Biochemist: The target is an archaeal 3,4-dihydroxy-2-butanone 4-phosphate synthase, and the binder is a nanobody.

Target sequence: MSDRPSTILSDAVLSLRQGRFVLIHDFDRRENETDMVIVAQHVTPDHVRAMRKDAGGLICVAIRFDIADKLGLPYMPDILKLASKEYPNLSELINSQASYGRSAFSISVNHRETFTGITDIDRATTIREIAKLCNLAMKGLDGVKDRFAKSFRSPGHVQLLIASEGLISERNGHTELSVYLAQLAGLIPVTVICEMLDDETHKSLLTPSAKEYAKKHHMPFVDGHDIESYFRAHMKGLV

Starting nanobody: QVQLVESGGGLVQPGRSLRLSCAASGYTISNLGLAWYRQAPGKQRELVASIFPGDYTQYADSVKGRFTISRDNGKNTVYLQMNSLKPEDTAVYYCNVLVFDYWGQGTQVTVSS

This is the structural model for those sequences.
């Protein structure tokens, strides 16, 4: 009773706190995709395996804006813009990304202690070390930019994403949705997200099938509309 | 068993300061999303400030620059420092653990014009 959550998001928040997956569907009119989501601080090789086998999408680490800023992490379009001084054709590539607003993509990394960087063990290591460094950055450790540069290599096999500073008020992709849930859960606001694909159709896994997966594996399923509604009610004081 | 207890309210003149405290018992609130809300007579409850991991804070526009939310995880307590108080700040102030339905009983702040 005393610890029972009272909002539509409470099961998802509790699942994340326990180191378990949550499924997040964004929006029918956006990507209309469901991602497997877990907080980076709890990731194990078994979690990476589950995402690889059951989701099959791109395994990305989403980082809250203020933490990414402390690490000196740039958006990839900004890097490409600088590179276009030498490679002018790159300017046209970054102009075509307007469909869903600005891309959340930053750089990809491997932790320097990994071997190939791609295995379940290596990706779990990279993900956990990102979460550890982000926690130190969040707590005000001096020299985090230098530590990031000396601990990781780029490019790598773990794609980093930067959540927008305004979160859902600015952008409402899985990046922002998952980071918002992690901060509500009182966790390091660094998440791992991976798109769920359909082995038979070769397309995104449809929502009814994603819900069936969630039920079978005892995972919460959260719709992006529910997360957005909670965010907006909170900002307006309606709780 | 879970209790949130607000304190520090009172009657003050415009331009003065108050510091509100919200102590939790029966539940560890460290790192959870926490918020201060206020409700004036006849009005809906409104967000004043929220705090998230890493002392990542958000404020209502009406209090930005005047109010500061903070926490002390060791004391299981969240604070609201209210500076440059205005008559419009008169309300009952509540603390809340976000996502969960745990509310304090509130503390009255009255700013006399």
């Amino acid at each position: 009773m005393s610890d029972r959550p009272s909002t539509i998001l409470s099961d998802a928040v509790l699942s994340l706190r326990q180191g378990r997956f949550v499924l997040i569907h964004d929006f029918d009119r956006r990507e209309n995709e469901t991602d497997m989501v877990i907080v980076a601080q709890h990731v194990t090789p078994d979690h990476v395996r589950a995402m690889r086998k059951d989701a099959g999408g791109l395994i990305c680490v989403a980082i809250r804006f203020d933490i990414a800023d402390k690490l000196g992490l740039p958006y990839m379009p900004d890097i490409l813009k600088l590179a276009s001084k030498e490679y002018p054709n790159l300017s046209e590539l970054i102009n075509s990304q307007a469909s869903y607003g600005r891309s959340a993509f930053s750089i990809s990394v491997n932790h320097r202690e990994t071997f190939t960087g791609i295995t379940d063990i290596d990706r779990a290591t990279t993900i956990r070390e990102i979460a550890k460094l982000c926690n130190l950055a969040m707590k005000g450790l001096d020299g985090v930019k230098d530590r990031f540069a000396k601990s990781f290599r780029s490019p790598g096999h773990v794609q980093l994403l930067i959540a927008s500073e305004g979160l859902i008020s600015e952008r409402n992709g899985h990046t922002e949705l998952s980071v918002y849930l992690a901060q509500l859960a009182g966790l390091i606001p660094v998440t791992v997200i991976c798109e769920m694909l359909d082995d038979e159709t070769h397309k995104s896994l449809l929502t009814p099938s994603a819900k069936e997966y969630a039920k079978k594996h005892h995972m919460p399923f959260v719709d992006g509309h529910d997360i957005e509604s909670y965010f907006r009610a909170h900002m307006k004081g309606l709780v | 068993q879970v209790q949130l207890v607000e304190s520090g309210g009172g009657l003050v003149q415009p331009g003065r300061s108050l510091r509100l405290s919200c102590a939790a018992s029966g539940y560890t609130i460290s790192n959870l999303g926490l918020a201060w809300y206020r409700q004036a007579p006849g009005k809906q409850r409104e967000l004043v400030a929220s705090i998230f991991p890493g002392d990542y804070t958000q404020y209502a526009d009406s209090v930005k620059g005047r109010f500061t939310i903070s926490r002390d995880n060791g004391k299981n307590t969240v604070y609201l420092q209210m500076n440059s108080l205005k008559p419009e700040d008169t309300a009952v102030y509540y603390c809340n653990v976000l996502v969960f339905d745990y509310w304090g009983q509130g503390t009255q702040v009255t700013v006399s014009s």

How does the starting design sit?

Structural biologist: Every structure and outcome here is a computed prediction, and real binding may differ. In CDR3, Val99 and Phe100 cover a largely hydrophobic target patch around Leu9, Val13, Leu14 and Leu184. In CDR2, Phe52 lies against the target's Gln183, and Tyr56 against its Arg64. CDR1 touches target Gly186, while framework residues Tyr37, Leu47 and Trp103 meet the target's C-terminal stretch, from His234 to Val239.

Biochemist: The first trial is F52N, in the nanobody's CDR2. What happens?

Structural biologist: It is predicted to be very harmful. Phe52 rests its ring on target Gln183, whereas with asparagine the nanobody has no reliable placement. A small polar amide probably cannot replace that broad packing surface. The starting design remains our baseline, the best design so far.

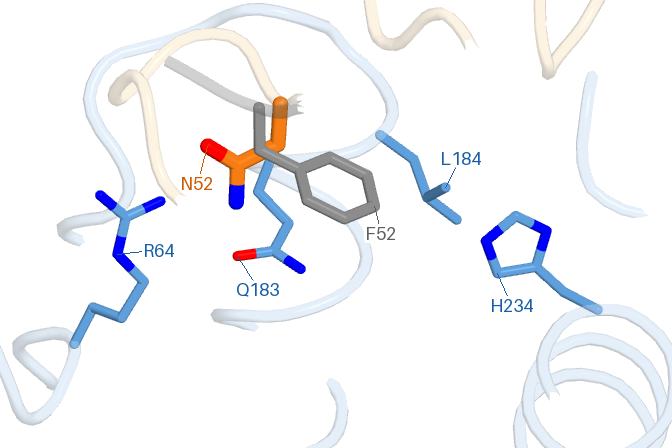
F52N overlaid on the earlier pose, with the old side chain gray, the new one orange, and target Arg64, Gln183, Leu184 and His234 blue. Throughout, dashed lines are the polar contacts of just the one model drawn; the description keeps to bonds found in a majority of the models.

Biochemist: What about L98Y, in CDR3?

Structural biologist: That substitution is predicted to be harmless, leaving things about level. Tyrosine touches target Leu184 and His234 just as leucine does, so the ring seems to fit without adding anything. The baseline keeps Leu98.

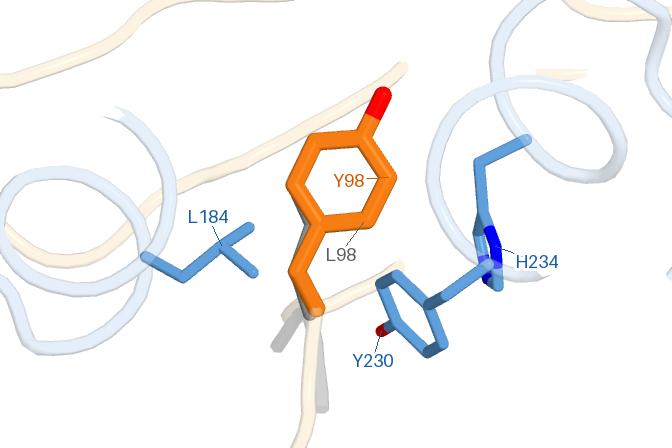
L98Y beside target Leu184, Tyr230 and His234.

Biochemist: And G33P, in CDR1?

Structural biologist: It is predicted to be helpful. Glycine only grazes target Gln183 and Leu184, while proline settles against Leu184. Elsewhere, binder Phe100 gains contact with target Arg17. Proline supplies nonpolar surface and restricts the backbone, and either could account for the gain. Pro33 joins the baseline.

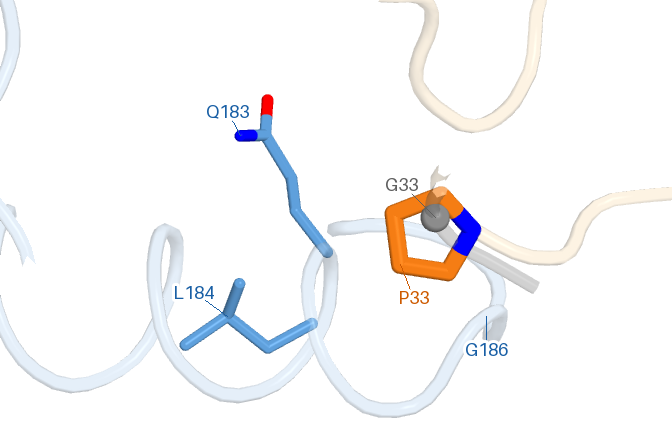
G33P with target Gln183, Leu184 and Gly186.

Biochemist: How do Y56N, L98M and V99I fare together?

Structural biologist: They are predicted to be very harmful. In the baseline, Tyr56 lies on the target's Arg64 and Asp66 and hydrogen-bonds to its Glu165 backbone. Binder Leu98 meets target Leu184 and His234, and binder Val99 nestles among target Ser10, Val13, Leu184 and Tyr230. The variant cannot be placed with confidence. Losing the ring or reshaping the CDR3 packing could be responsible, and none of the three is kept.

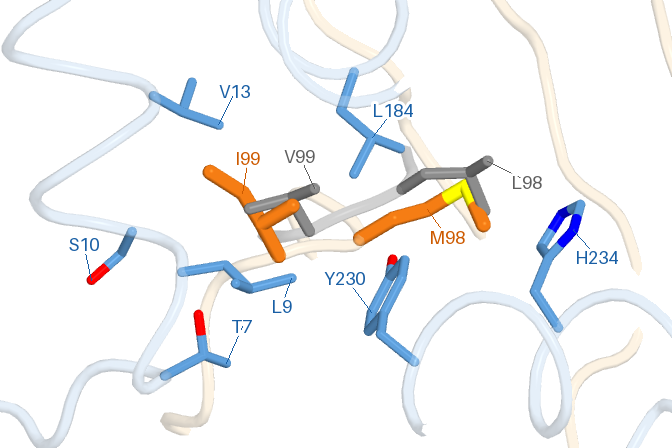
V99I and L98M among target residues including Val13, Leu184, Tyr230 and His234.

Biochemist: What comes of N31D with P33G?

Structural biologist: This CDR1 pair is predicted to be strongly harmful. Asp31 sits more closely on target Gly186 than asparagine does, but Gly33 gives up the packing on target Leu184, and binder Phe100 loses target Arg17. Undoing the proline probably explains part of the drop, and the new charge may add to it. The baseline stands.

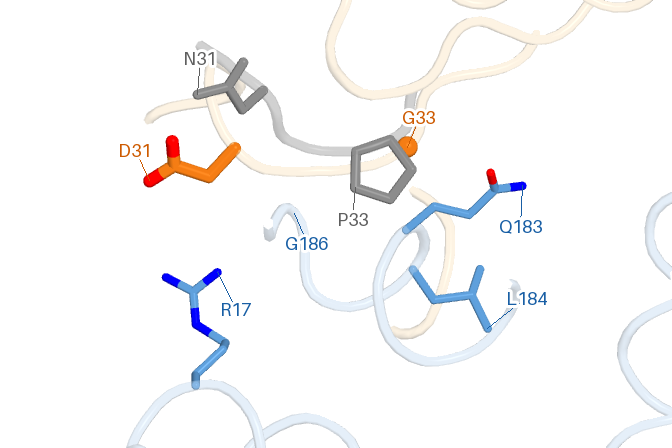
P33G and N31D near target Arg17, Gln183, Leu184 and Gly186.

Biochemist: What does Y56S do alone?

Structural biologist: It is predicted to be very harmful, and no dependable pose emerges. Serine retains a hydroxyl, but is probably too short to cover target Arg64 and Asp66 or reach the target's Glu165 backbone as tyrosine does. Tyr56 stays.

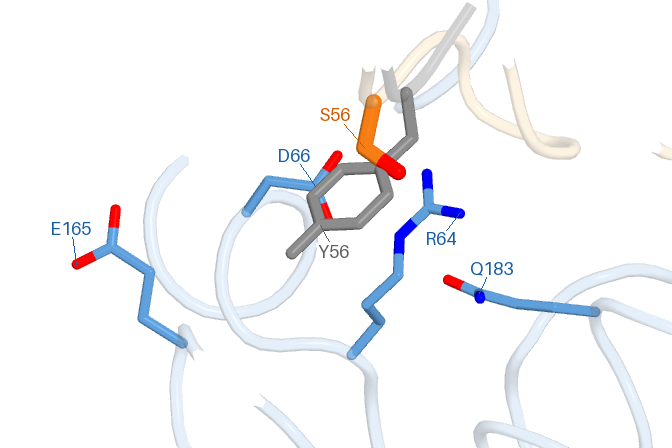
Y56S overlaid on the earlier pose, with target Arg64, Asp66, Glu165 and Gln183.

Biochemist: And the combination of A35L, F52N and D101N?

Structural biologist: That is predicted to be severely harmful. Beforehand, binder Ala35 only brushes target His234, and binder Asp101 skims target Arg4 and Ser6. Afterwards, the whole placement is uncertain. Taking the ring off target Gln183 may suffice, given F52N alone, so we learn little about the other substitutions. All are discarded.

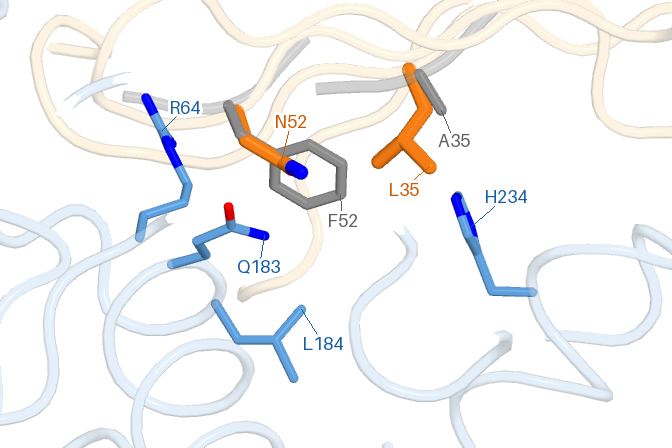
F52N and A35L overlaid on the earlier pose, with target Arg64, Gln183, Leu184 and His234.

Biochemist: How does F52T compare with the baseline?

Structural biologist: It is predicted to be very harmful, again leaving no trustworthy pose. Threonine's branched side chain offers target Gln183 much less surface than a ring. Two small polar replacements now suggest that this position needs something large and flat, and Phe52 is retained.

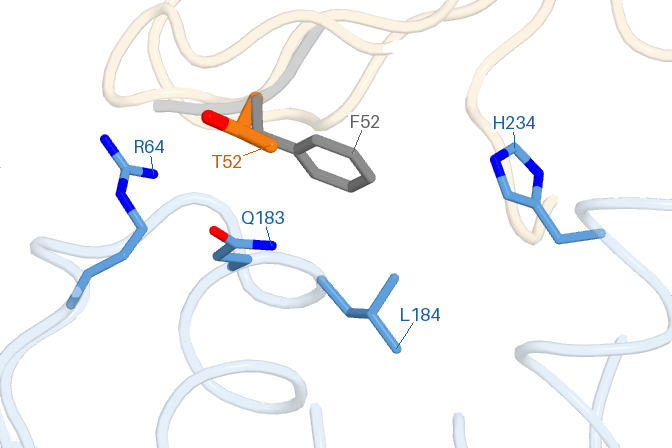
F52T overlaid on the earlier pose, beside target Arg64, Gln183, Leu184 and His234.

Biochemist: What about L32E, in CDR1?

Structural biologist: This one is predicted to be helpful. Leucine makes only glancing contact with target Arg17, Ala185 and Gly186, whereas glutamate forms a salt bridge with that arginine. The likely benefit is that an underused hydrophobic side chain becomes a partner for a nearby positive charge. Glu32 is carried forward.

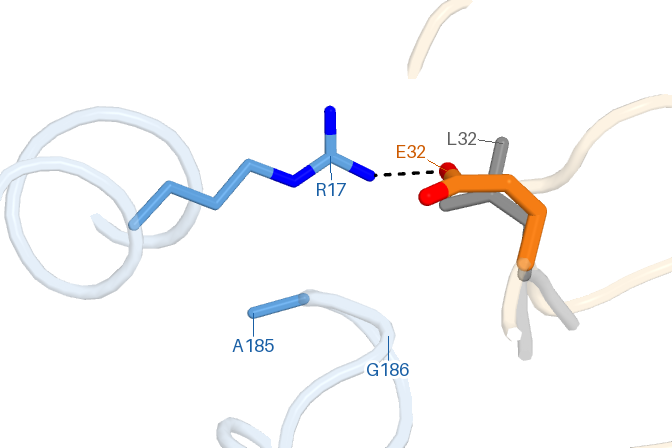
L32E with target Arg17, Ala185 and Gly186.

Biochemist: What happens with F52Y and P53Y together?

Structural biologist: The pair is predicted to be helpful. Tyr52 keeps a ring on the target's Gln183 and adds a hydrogen bond to its His234. Binder Pro53 touches target Gln183 and Gly186, with a backbone hydrogen bond to target Arg64. Tyr53 instead hydrogen-bonds to the target's Asn135 and spreads over its Met138, Gly186, Leu187 and Ile188. Tyrosine seems well suited to that nonpolar surface with a polar edge, though this trial cannot divide the credit. Both enter the baseline.

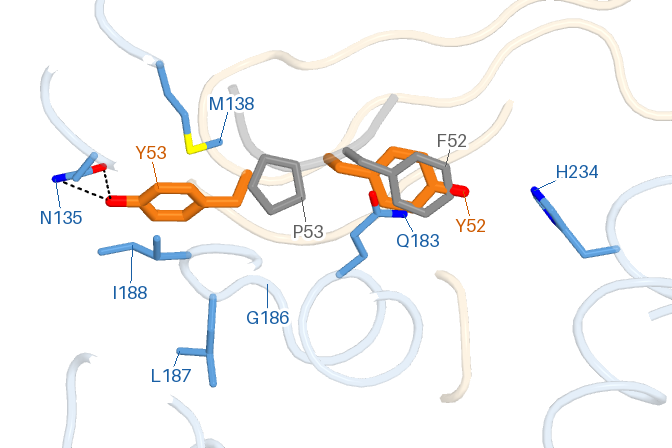
P53Y and F52Y among target residues including Asn135, Met138, Gln183, Ile188 and His234.

Biochemist: And Y52N, F100Y and Y102M?

Structural biologist: Together they are predicted to be very harmful. The baseline has Tyr52 on target Gln183 and His234, Phe100 on target Ser10, Val13, Leu14 and Arg17, and Tyr102 on target Pro5. The variant finds no convincing arrangement. Asparagine at binder position 52 is again a suspect, so I cannot judge the CDR3 substitutions separately. None is adopted.

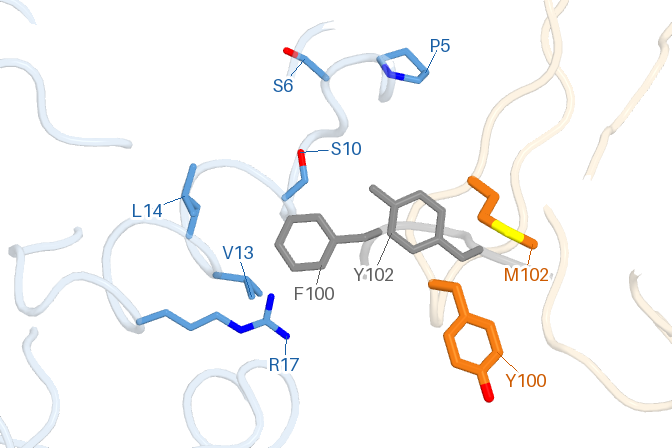
F100Y and Y102M with target residues including Pro5, Ser10, Val13, Leu14 and Arg17.

Biochemist: What is the effect of S30T, G54A and D101G?

Structural biologist: The set is predicted to be helpful, and all three join the baseline. Ala54 rests on target Met138, which glycine hardly reaches. Binder position 30 has no lasting contact either way, and position 101 trades a faint touch on target Thr7 for one on target Arg4. Binder Val99 loses its packing on target Tyr230. Alanine's methyl group is a plausible contributor, but its effect is not isolated.

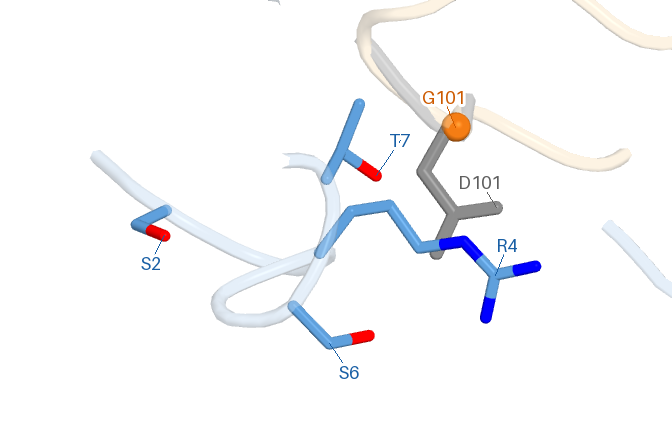
D101G near target Ser2, Arg4, Ser6 and Thr7.

Biochemist: How about L98D with Y102I?

Structural biologist: They are predicted to be harmful. Asp98 replaces leucine's packing on target His234 with hydrogen bonds to it and to target Tyr230, while Ile102 loses tyrosine's contact with target Asp3. Binder Pro33 and Val99 gain packing on target Gly186 and Tyr230, respectively. The cost of partly burying a charge, or of losing the ring, may outweigh those gains. The baseline is unchanged.

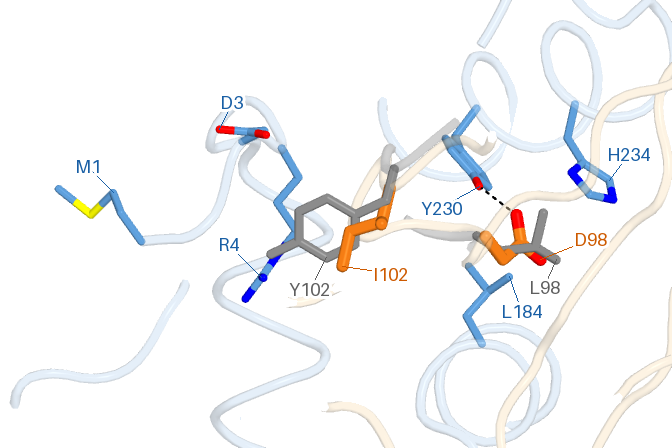
L98D and Y102I with target residues including Asp3, Leu184, Tyr230 and His234.

Biochemist: What does Y56Q do?

Structural biologist: It is predicted to be harmful. Tyrosine lies against target Arg64, whereas glutamine hydrogen-bonds to it and touches target Met138. Meanwhile, binder Ala54 loses that methionine, and binder Val99 loses its backbone hydrogen bond to target Thr7. Taken with the serine result, this suggests that a polar group is no substitute for the ring. Tyr56 remains.

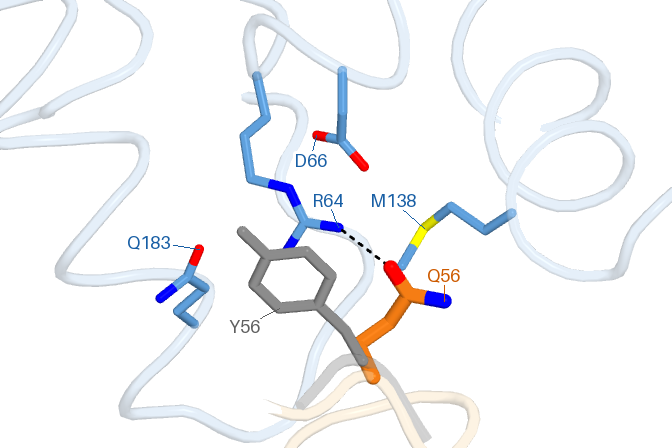
Y56Q beside target Arg64, Asp66, Met138 and Gln183.

Biochemist: And P33Q with Y53V?

Structural biologist: That pair is predicted to be very harmful. Gln33 still meets target Leu184 and adds a hydrogen bond to its backbone, and the backbone of binder Asn31 gains one to target Arg17. But Val53 keeps only the target's Gly186, giving up its Asn135, Met138, Leu187 and Ile188. That shrunken footprint may be the cause, as may the loss of proline's rigidity. Neither is kept.

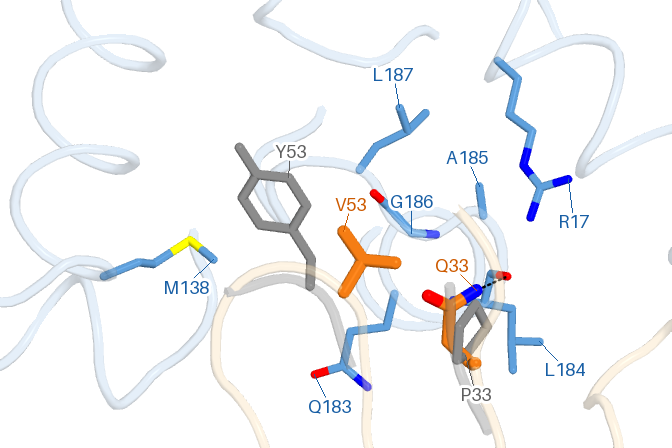
Y53V and P33Q among target residues including Met138, Leu184, Gly186 and Leu187.

Biochemist: What about V99H with Y102K?

Structural biologist: They are predicted to be strongly harmful. Val99 fits against the target's Leu9, Ser10, Val13 and Leu184, and its backbone hydrogen-bonds to target Thr7 and Tyr230. Of these, histidine retains only Val13 and Leu184, while Lys102 loses target Asp3. Binder Phe100 also leaves target Ser10 and Val13, and framework Arg45 loses a hydrogen bond to target Gly237, although the backbone of binder Leu98 gains one to target Tyr230. The larger, more polar histidine may unseat CDR3, but lysine could contribute. The baseline holds.

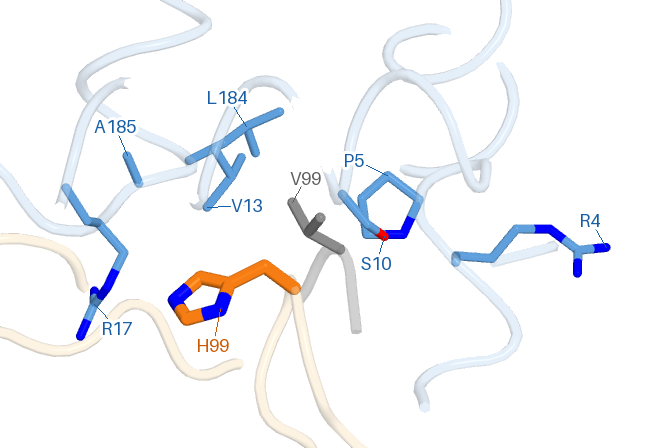
V99H with target residues including Ser10, Val13, Arg17 and Leu184.

Biochemist: Which design is best overall?

Structural biologist: The one carrying S30T, L32E, G33P, F52Y, P53Y, G54A and D101G. It is predicted to be far better than the start, with a confidently modelled interface.

Final nanobody: QVQLVESGGGLVQPGRSLRLSCAASGYTITNEPLAWYRQAPGKQRELVASIYYADYTQYADSVKGRFTISRDNGKNTVYLQMNSLKPEDTAVYYCNVLVFGYWGQGTQVTVSS

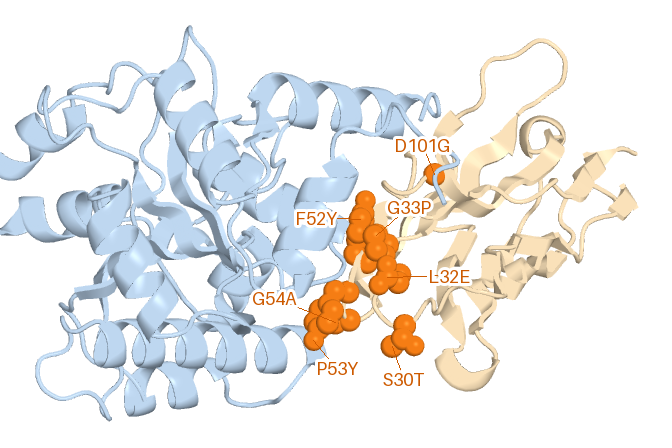
The whole final complex, with the target pale blue, the binder pale orange, and side chains that differ from the start as orange spheres.

Biochemist: So what does this target want from a binder?

Structural biologist: The predictions favor an aromatic CDR2: phenylalanine or tyrosine at 52 on target Gln183, Tyr53 spanning target Asn135, Met138 and Ile188, and Tyr56 on target Arg64. The hydrogen bond from binder Tyr52 to target His234 is absent from the final model, so the ring looks like the steadier feature.

In CDR1, they favor Glu32 opposite target Arg17 and Pro33 against target Leu184. In CDR3, they favor compact Val99 and aromatic Phe100 on the hydrophobic patch around target Val13, with leucine or tyrosine at 98. Framework Tyr37, Arg45, Leu47 and Trp103 hold the target's C-terminal stretch, although no trial tests them.

They disfavor shrinking the CDR2 rings and, less certainly because those substitutions come in pairs, putting charged or polar side chains at binder positions 98 and 99. Extra hydrogen bonds are not expected to rescue a design that gives up this packing.